# Side chains at the interface of a minibinder and an Effusibacillus UPF0178 protein

The target was skT53_11550, a UPF0178 family protein from Effusibacillus. Its site was a largely helical surface, with exposed nonpolar side chains bordered by acidic ones.

Target sequence: MYIITIWVDADGCPRRVVETAKRLAAENQVRCWTVSNFHHQIEGEFHITVDDTSQSADLYILNRCQLGDLVITQDIGLAALVLGKKCRALGIYGQEYREDTIDLILEMREGAAKHRRAGGRTKGPKRRTEADDAAFETALDHILKNG

Starting binder, 71 residues: SEEFLGRLDKREFIRRLREAADALLKLFEAGGLSEEEQLKLYREAKKYIRKLIRAYLRSRREAEEEEEENQ

Predicted complex (target, then binder):
């Protein structure tokens, strides 16, 4: 089943992720909405800004997404909830959240826990690389072409 | 205070994740909630999901350490 609509949780996504999602969506003739709590300088007629005093971007997405949609987010809580609506969820490193792949996400967190036990400092976000951008693009392209 | 989650294996973790999502979505489908009430419940659901994740990761670490000690 091909993707119907892409929802981008823009507050949590690097600019390159947002740009790649919009480009690949256009190439595959898929609607792409970017949603944020504040006015980002995100161009395009398909952007939604929500008032964060009574609503959040992710709640807006959760209420609007439906069967066959893909949600791009860094937030595992939102990802878990949209899976409950039979939506797909893709992380900014190209990891697709599924019940059977959630271990891959948790393995990344377990690696950080082992580093902390050795006295390291790994609680901050990792610096994003060009390889991360490529992995995201490859994963999204695959999803859009194969469903 | 915080609900005790105890030891979680993968099957129980996934079951509780699914249960939390279903409960929230059923409340939203039932209607009658203001946007503010929905946001509050959404934030509570995410908080619970984060607690589930932490409990699961703790359980995996403990099992991994026990295995290493027995080698």
């Amino acid at each position: 089943m091909y993707i119907i609509t892409i929802w981008v949780d823009a507050d949590g996504c690097p600019r390159r992720v947002v740009e790649t999602a919009k480009r690949l969506a256009a190439e595959n003739q898929v609607r792409c909405w970017t949603v944020s709590n504040f006015h980002h300088q995100i161009e395009g007629e398909f952007h939604i800004t929500v008032d964060d005093t009574s609503q959040s971007a992710d709640l807006y997405i959760l209420n609007r997404c439906q069967l066959g949609d893909l949600v791009i987010t860094q937030d595992i809580g939102l990802a878990a909830l949209v899976l409950g609506k039979k939506c797909r969820a893709l992380g900014i490193y190209g990891q697709e959240y599924r019940e059977d792949t959630i271990d891959l996400i948790l393995e990344m967190r377990e690696g950080a826990a082992k580093h902390r036990r050795a006295g390291g400092r790994t609680k901050g976000p990792k610096r994003r690389t060009e390889a991360d951008d490529a992995a995201f693009e490859t994963a999204l392209d695959h999803i859009l072409k194969n469903g | 205070s915080e609900e005790f989650l105890g030891r979680l294996d993968k099957r129980e973790f996934i079951r509780r994740l699914r249960e939390a999502a279903d409960a929230l979505l059923k409340l939203f489908e039932a209607g009658g909630l203001s946007e503010e009430e929905q946001l509050k419940l959404y934030r509570e659901a995410k908080k619970y999901i984060r607690k589930l994740i932490r409990a699961y990761l703790r359980s995996r670490r403990e099992a991994e350490e026990e295995e290493e000690e027995n080698q």

All structures and outcomes here were computed, and none was confirmed by experiment.

The binder laid two helices across the site. On the first, L17, A21 and L24 covered target A80 and L81, while K10 and R18 paired with target D103 and E99. On the second, Y42 and K46 met target D58, and I53 and L57 lay against target L106. Each candidate was made from the incumbent, the best design so far. Residues belong to the binder unless marked as the target's.

## L17->M and Y42->R

With L17->M and Y42->R, the candidate greatly underperformed the starting design in silico. L17 had touched target A80, while Y42 had hydrogen-bonded to target D58 amid target L59, L62, L78 and L81. The candidate could not be placed reliably, so its contacts were unknown. Arginine may have been too polar for those leucines.

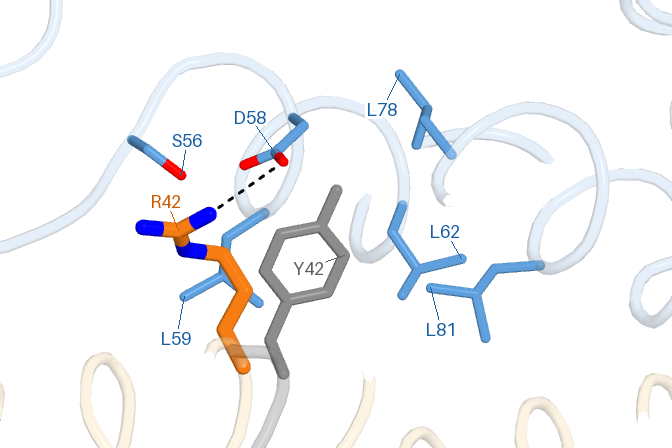
Y42->R near target D58, L59, L62, L78 and L81, with the old side chain gray, the new one orange and target residues blue. These views use one predicted model apiece and draw its polar contacts as dashes; the discussion ignores those that don't recur across predictions.

## Y42->R, I49->V and E64->D

Combining Y42->R, I49->V and E64->D also underperformed by a wide margin. I49 had covered target G77 and L81, and E64 had sat near the like-charged target E110. Again no dependable complex emerged. Suspicion fell on the shared arginine, although it was never tested alone.

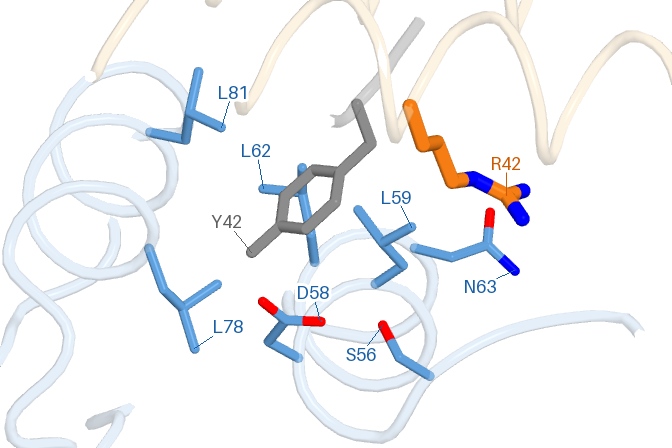
Y42->R among target D58, L59, L62, N63 and L81.

## A21->E, E35->P and I49->M

The candidate carrying A21->E, E35->P and I49->M underperformed the incumbent. M49 kept the isoleucine's partners, and position 35 stayed peripheral. E21 reached target A80 as well as L81, putting a carboxylate against nonpolar surface, a plausible cost. Elsewhere, I53 lost target I76 and K46 lost target G77, although R60 gained a salt bridge to target E107.

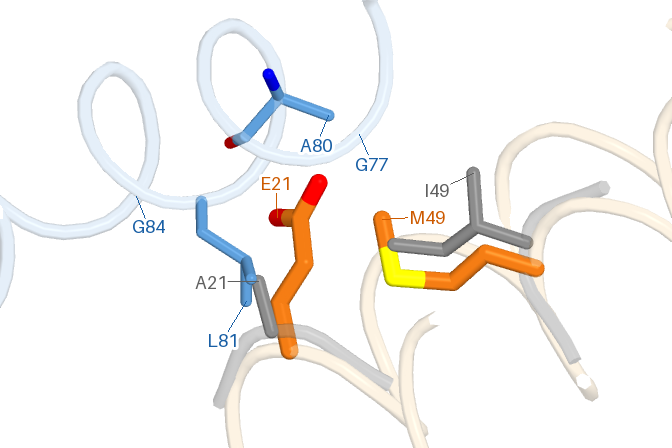
I49->M and A21->E beside target G77, A80, L81 and G84.

## L25->Q and E36->M

L25->Q with E36->M roughly matched the incumbent in silico and was not kept. L25 had rested on target L62, G84 and K85, and glutamine retained only the last. M36 settled against target S54, which glutamate had merely grazed. The changes may have offset each other, or both may have mattered little.

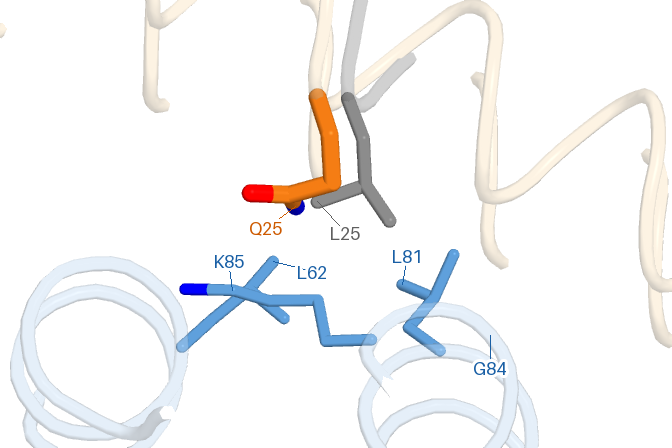
L25->Q beside target L62, L81, G84 and K85.

## L25->Y, Y42->A and K46->E

Together, L25->Y, Y42->A and K46->E underperformed severely. No trustworthy arrangement was predicted, leaving only the old contacts as a guide. Alanine removed the ring that had lain among the target's leucines. K46 had formed salt bridges with target D58 and D75, which a glutamate would be expected to repel.

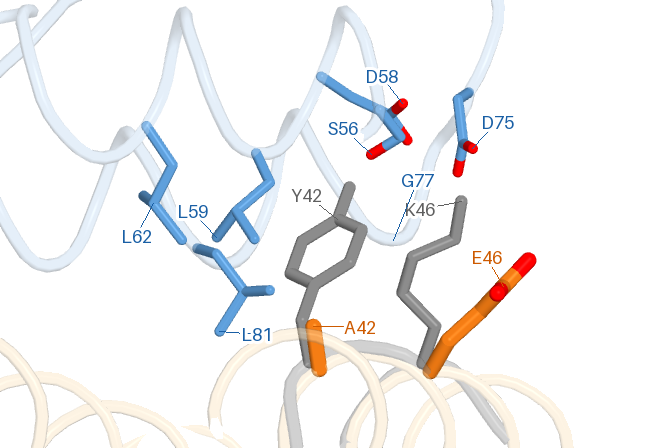
Y42->A and K46->E, laid onto the earlier design's pose, near target D58, L62, D75 and L81.

## Y42->K and R60->N

The pairing of Y42->K and R60->N fell far below the incumbent in silico. Its placement was uncertain. Lysine could in principle pair with target D58, but it lacks tyrosine's broad, flat packing surface. Neutral asparagine could not preserve the salt bridge from R60 to target E110, so either substitution could have contributed.

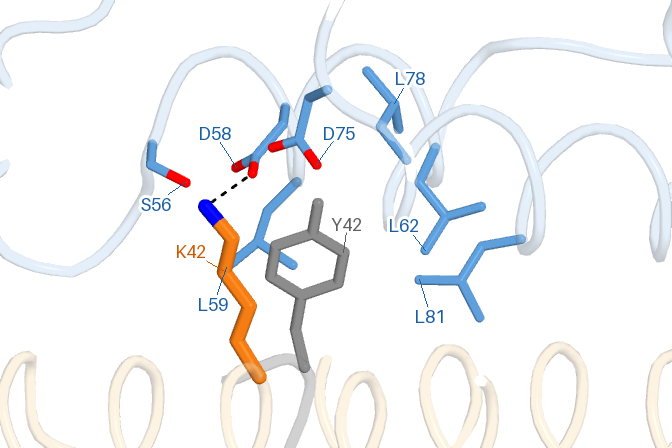
Y42->K near target D58, L59, L62, D75 and L81.

## L17->M and I53->M

L17->M and I53->M outperformed the starting design in silico, and both entered the new incumbent. M17 kept target A80 and extended to target I102, while M53 retained target I76 and L106. K10 added a hydrogen bond to the backbone of target D100 and R60 a salt bridge to target E107, though Y56 left target L106.

Methionine's longer, flexible chain may have fitted better, but the credit belonged to the pair. Its acceptance at position 17 further implicated Y42->R in the first candidate.

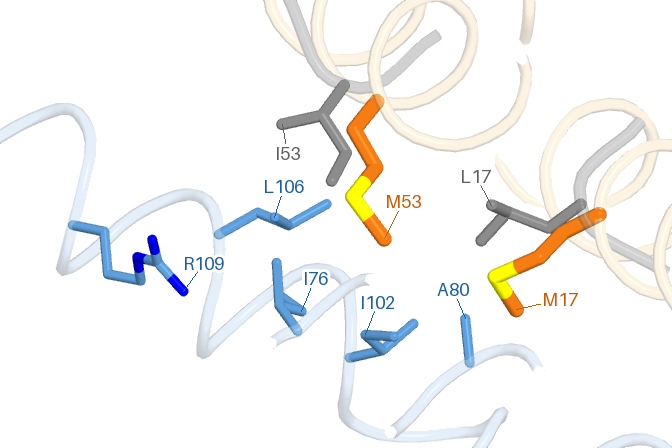
I53->M and L17->M with target I76, A80, I102 and L106.

## K10->N and K46->H

Adding K10->N and K46->H outperformed the incumbent, and both were carried forward. N10 hydrogen-bonded to target D103, giving up lysine's salt bridge there and its hold on target D100. H46 exchanged salt bridges with target D58 and D75 for a hydrogen bond and packing with the latter. R43 also gained a hydrogen bond to the backbone of target S54. A compact polar fit may have served better than charge alone.

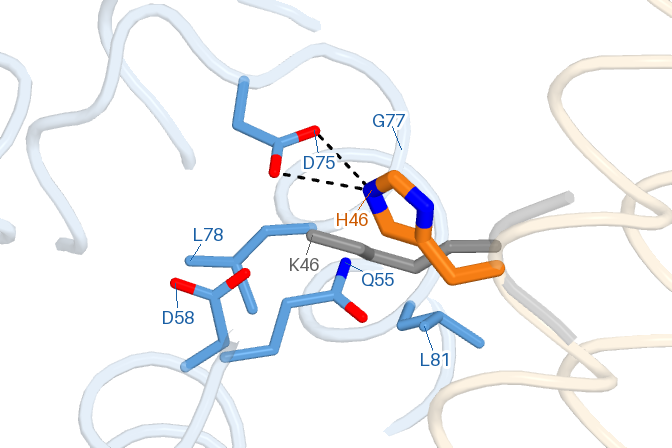
K46->H near target D58, D75, G77 and L81.

## L24->Y, L39->V and Y42->W

The candidate with L24->Y, L39->V and Y42->W underperformed heavily in silico. It had no reliable docking geometry. L24 and Y42 had both touched target L81, so enlarging both may have crowded that surface. Valine also shortened a side chain that had reached target T53, Q55 and L59.

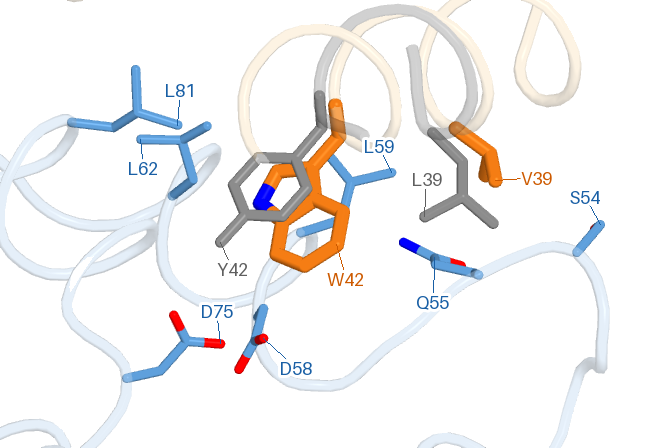
Y42->W and L39->V near target Q55, D58, L59, L62 and L81.

## N10->A and A21->S

N10->A and A21->S came out about level with the incumbent, which stayed. A10 rested against target D103 without the former hydrogen bond. S21 only brushed target L81, where alanine had packed, and I14 lost target E99. Small side chains seemed tolerable at both substituted positions.

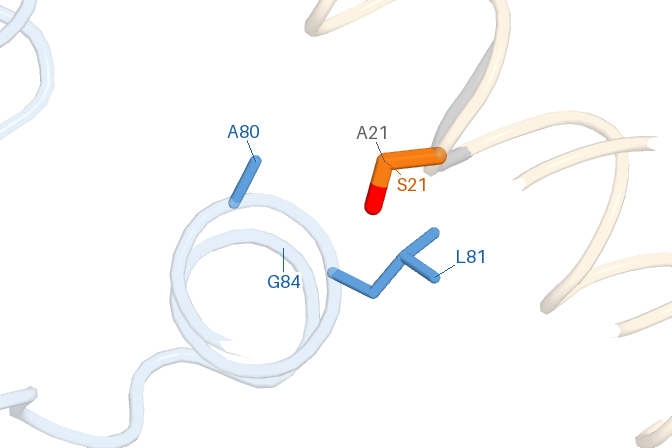
A21->S opposite target A80, L81 and G84.

## Q38->E and L39->H

In silico, Q38->E with L39->H underperformed. E38 kept the hydrogen bond to target N63 but lost contact with target L59, and H39 traded target T53 for S54. Nearby, Y42 shifted from target Q55 and L78 toward target L59, and R43 lost its hydrogen bond to target S54 as E35 gained one. The cost may have come from disturbing these neighbours.

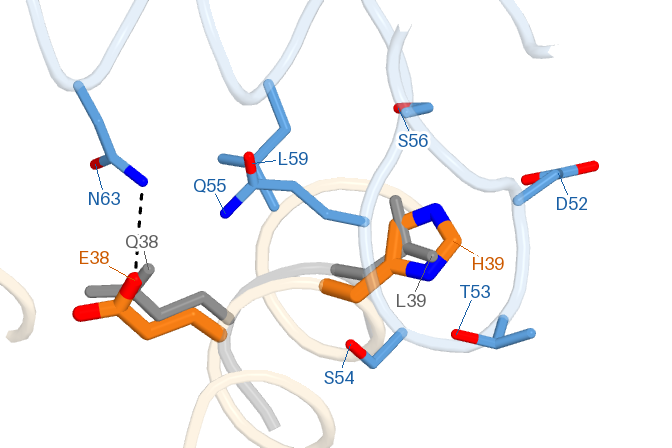
L39->H and Q38->E near target T53, S54, Q55, L59 and N63.

## R18->E and L25->A

Introducing R18->E and L25->A made the design underperform by a large margin. The charge reversal replaced a salt bridge to target E99 with two acids side by side. A25 lost target L62 and G84 and scarcely reached target K85. Since Q25 had shed similar packing without evident harm, repulsion seemed the likelier cause, though it was not isolated.

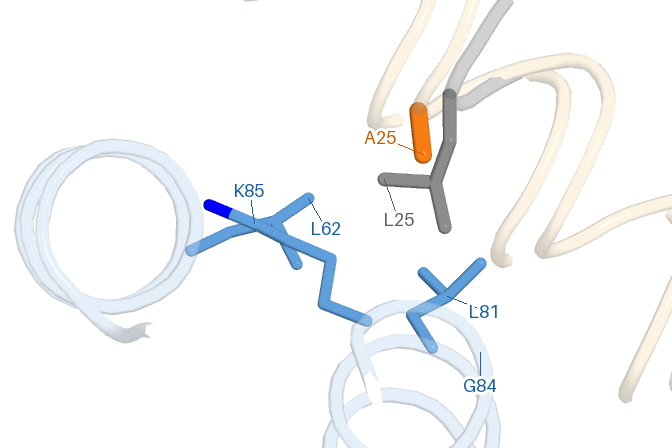
L25->A facing target L62, L81, G84 and K85.

## R18->A and A21->K

R18->A plus A21->K greatly underperformed the incumbent. The prediction settled on no convincing complex. Alanine could not form the salt bridge to target E99, and lysine brought length and charge to where a methyl group had met target L81. Together with the glutamate and serine candidates, this suggested that position 21 suited small, uncharged residues.

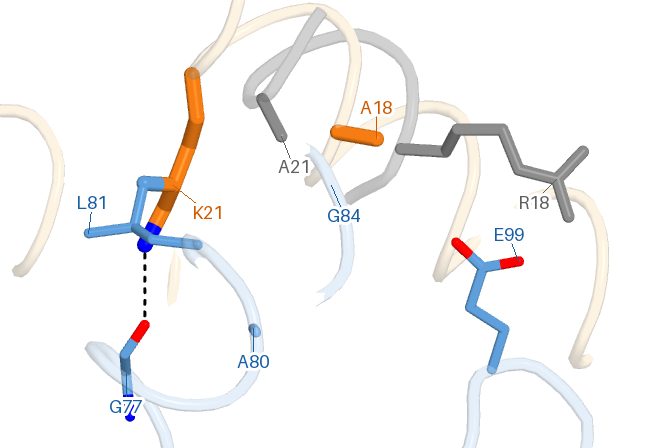
A21->K and R18->A near target A80, L81, G84 and E99.

## N10->F and Y42->F

The double substitution N10->F and Y42->F underperformed in silico. F42 preserved tyrosine's packing but lacked the hydroxyl that bonded to target D58. F10 likewise touched target D103 without a hydrogen bond, and M53 lost target L106. Because A10 had been tolerated without that bond, the missing hydroxyl was a reasonable suspect, although bulk at position 10 could also have mattered.

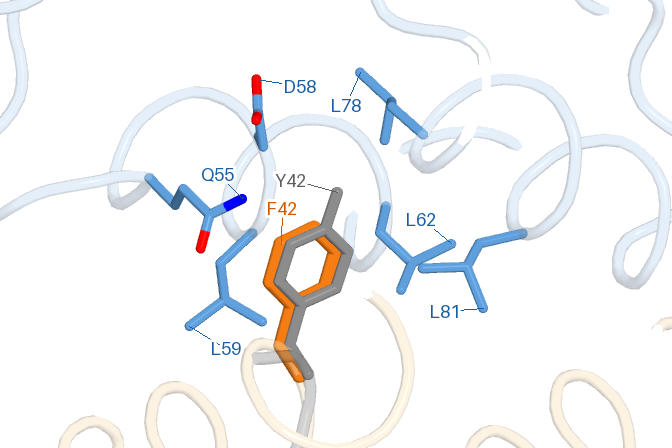
Y42->F among target Q55, D58, L62, L78 and L81.

## L25->E and R43->L

With L25->E and R43->L, the candidate underperformed sharply. E25 retained only target K85, much as Q25 had, but brought a charge close to nonpolar surface. L43 lay against target Q55 and could not reproduce arginine's hydrogen bond to the backbone of target S54. Y56 also lost its bond to target E107. The new charge, the lost bonds or both may have been responsible.

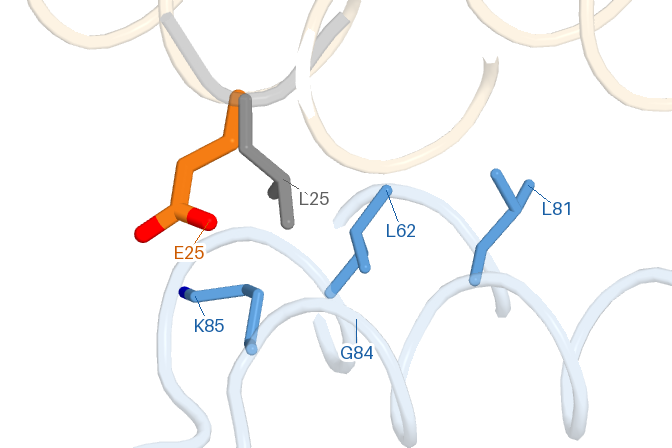
L25->E beside target L62, L81, G84 and K85.

## L25->H and Y42->H

L25->H and Y42->H left the candidate far behind the incumbent in silico. Its position on the target was unresolved. Both original side chains had touched target L62, and polar imidazole rings were probably poor replacements there. Histidine might also have been too short to reach target D58 as tyrosine did.

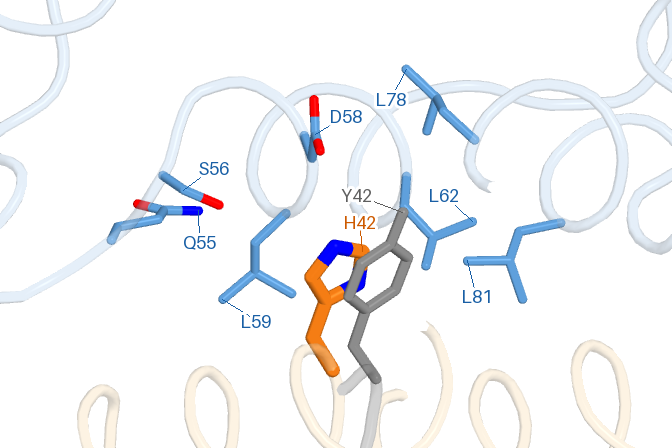
Y42->H among target D58, L59, L62, L78 and L81.

## Y42->E and R61->K

The candidate bearing Y42->E and R61->K also underperformed greatly. Its new contacts could not be assigned with confidence. Lysine conserved the charge with which R61 had paired with target E110. Glutamate was the more drastic change and the likelier problem, removing the ring and potentially setting an acid beside target D58.

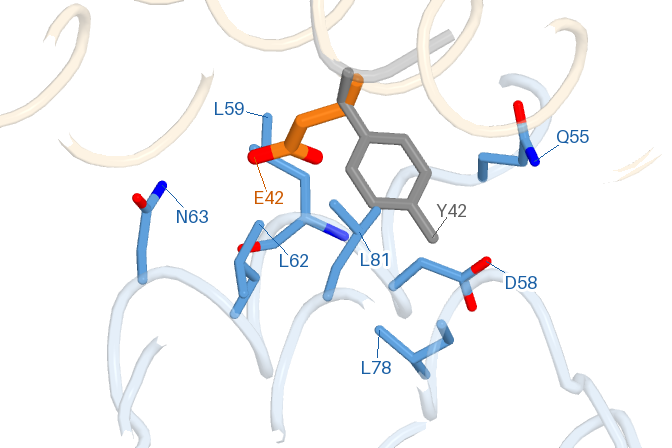
Y42->E, laid onto the earlier design's pose, near target D58, L62, L78 and L81.

## N10->R, F28->L and E67->A

N10->R, F28->L and E67->A together outperformed the incumbent in silico and were kept. R10 restored a salt bridge to target D103 and hydrogen-bonded to the backbone of target E99. L28 covered target L59 as phenylalanine had, while position 67 had no lasting target contact before or after. Arginine's reach and charge offered the most visible explanation, but the substitutions were not separated.

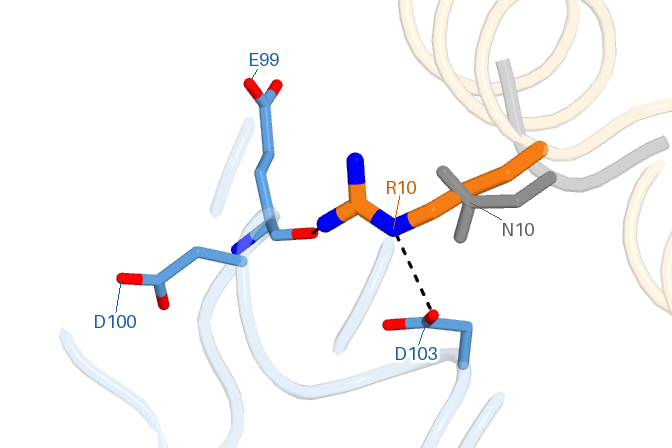
N10->R near target E99, D100 and D103.

## The final design and what the target wants

This last candidate was the best overall and far outperformed the start in silico. It carried K10->R, L17->M, F28->L, K46->H, I53->M and E67->A.

Final sequence: SEEFLGRLDRREFIRRMREAADALLKLLEAGGLSEEEQLKLYREAHKYIRKLMRAYLRSRREAEEEAEENQ

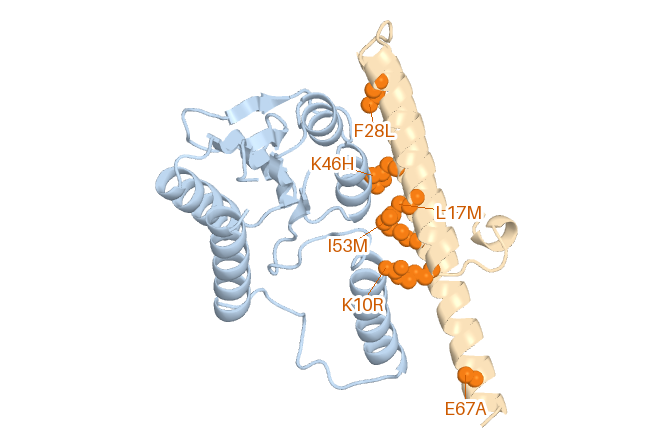
The final complex, with the target pale blue, the binder pale orange and side chains that differ from the start as orange spheres.

The predictions favored tyrosine at position 42, with its ring among the target's leucines and its hydroxyl bonded to target D58. Every candidate that replaced it underperformed, always alongside other substitutions, and only the one with phenylalanine kept a reliable placement. Around it, they favored a small residue at 21 and nonpolar side chains at 24, 25, 28, 39 and 49, although glutamine at 25 was tolerated in one pairing. Methionines at 17 and 53 continued this surface toward target I102 and L106.

At the polar border, the favored design set R10 and R18 against target D103 and E99, and R60 and R61 against target E107 and E110. Q38, R43 and H46 supplied hydrogen bonds to target N63, S54 and D75, respectively. The computed results argued against charged residues at 21 or 42, acids at 18, 25 or 46, and enlarging 24 and 42 together, with each caution inferred from combined substitutions.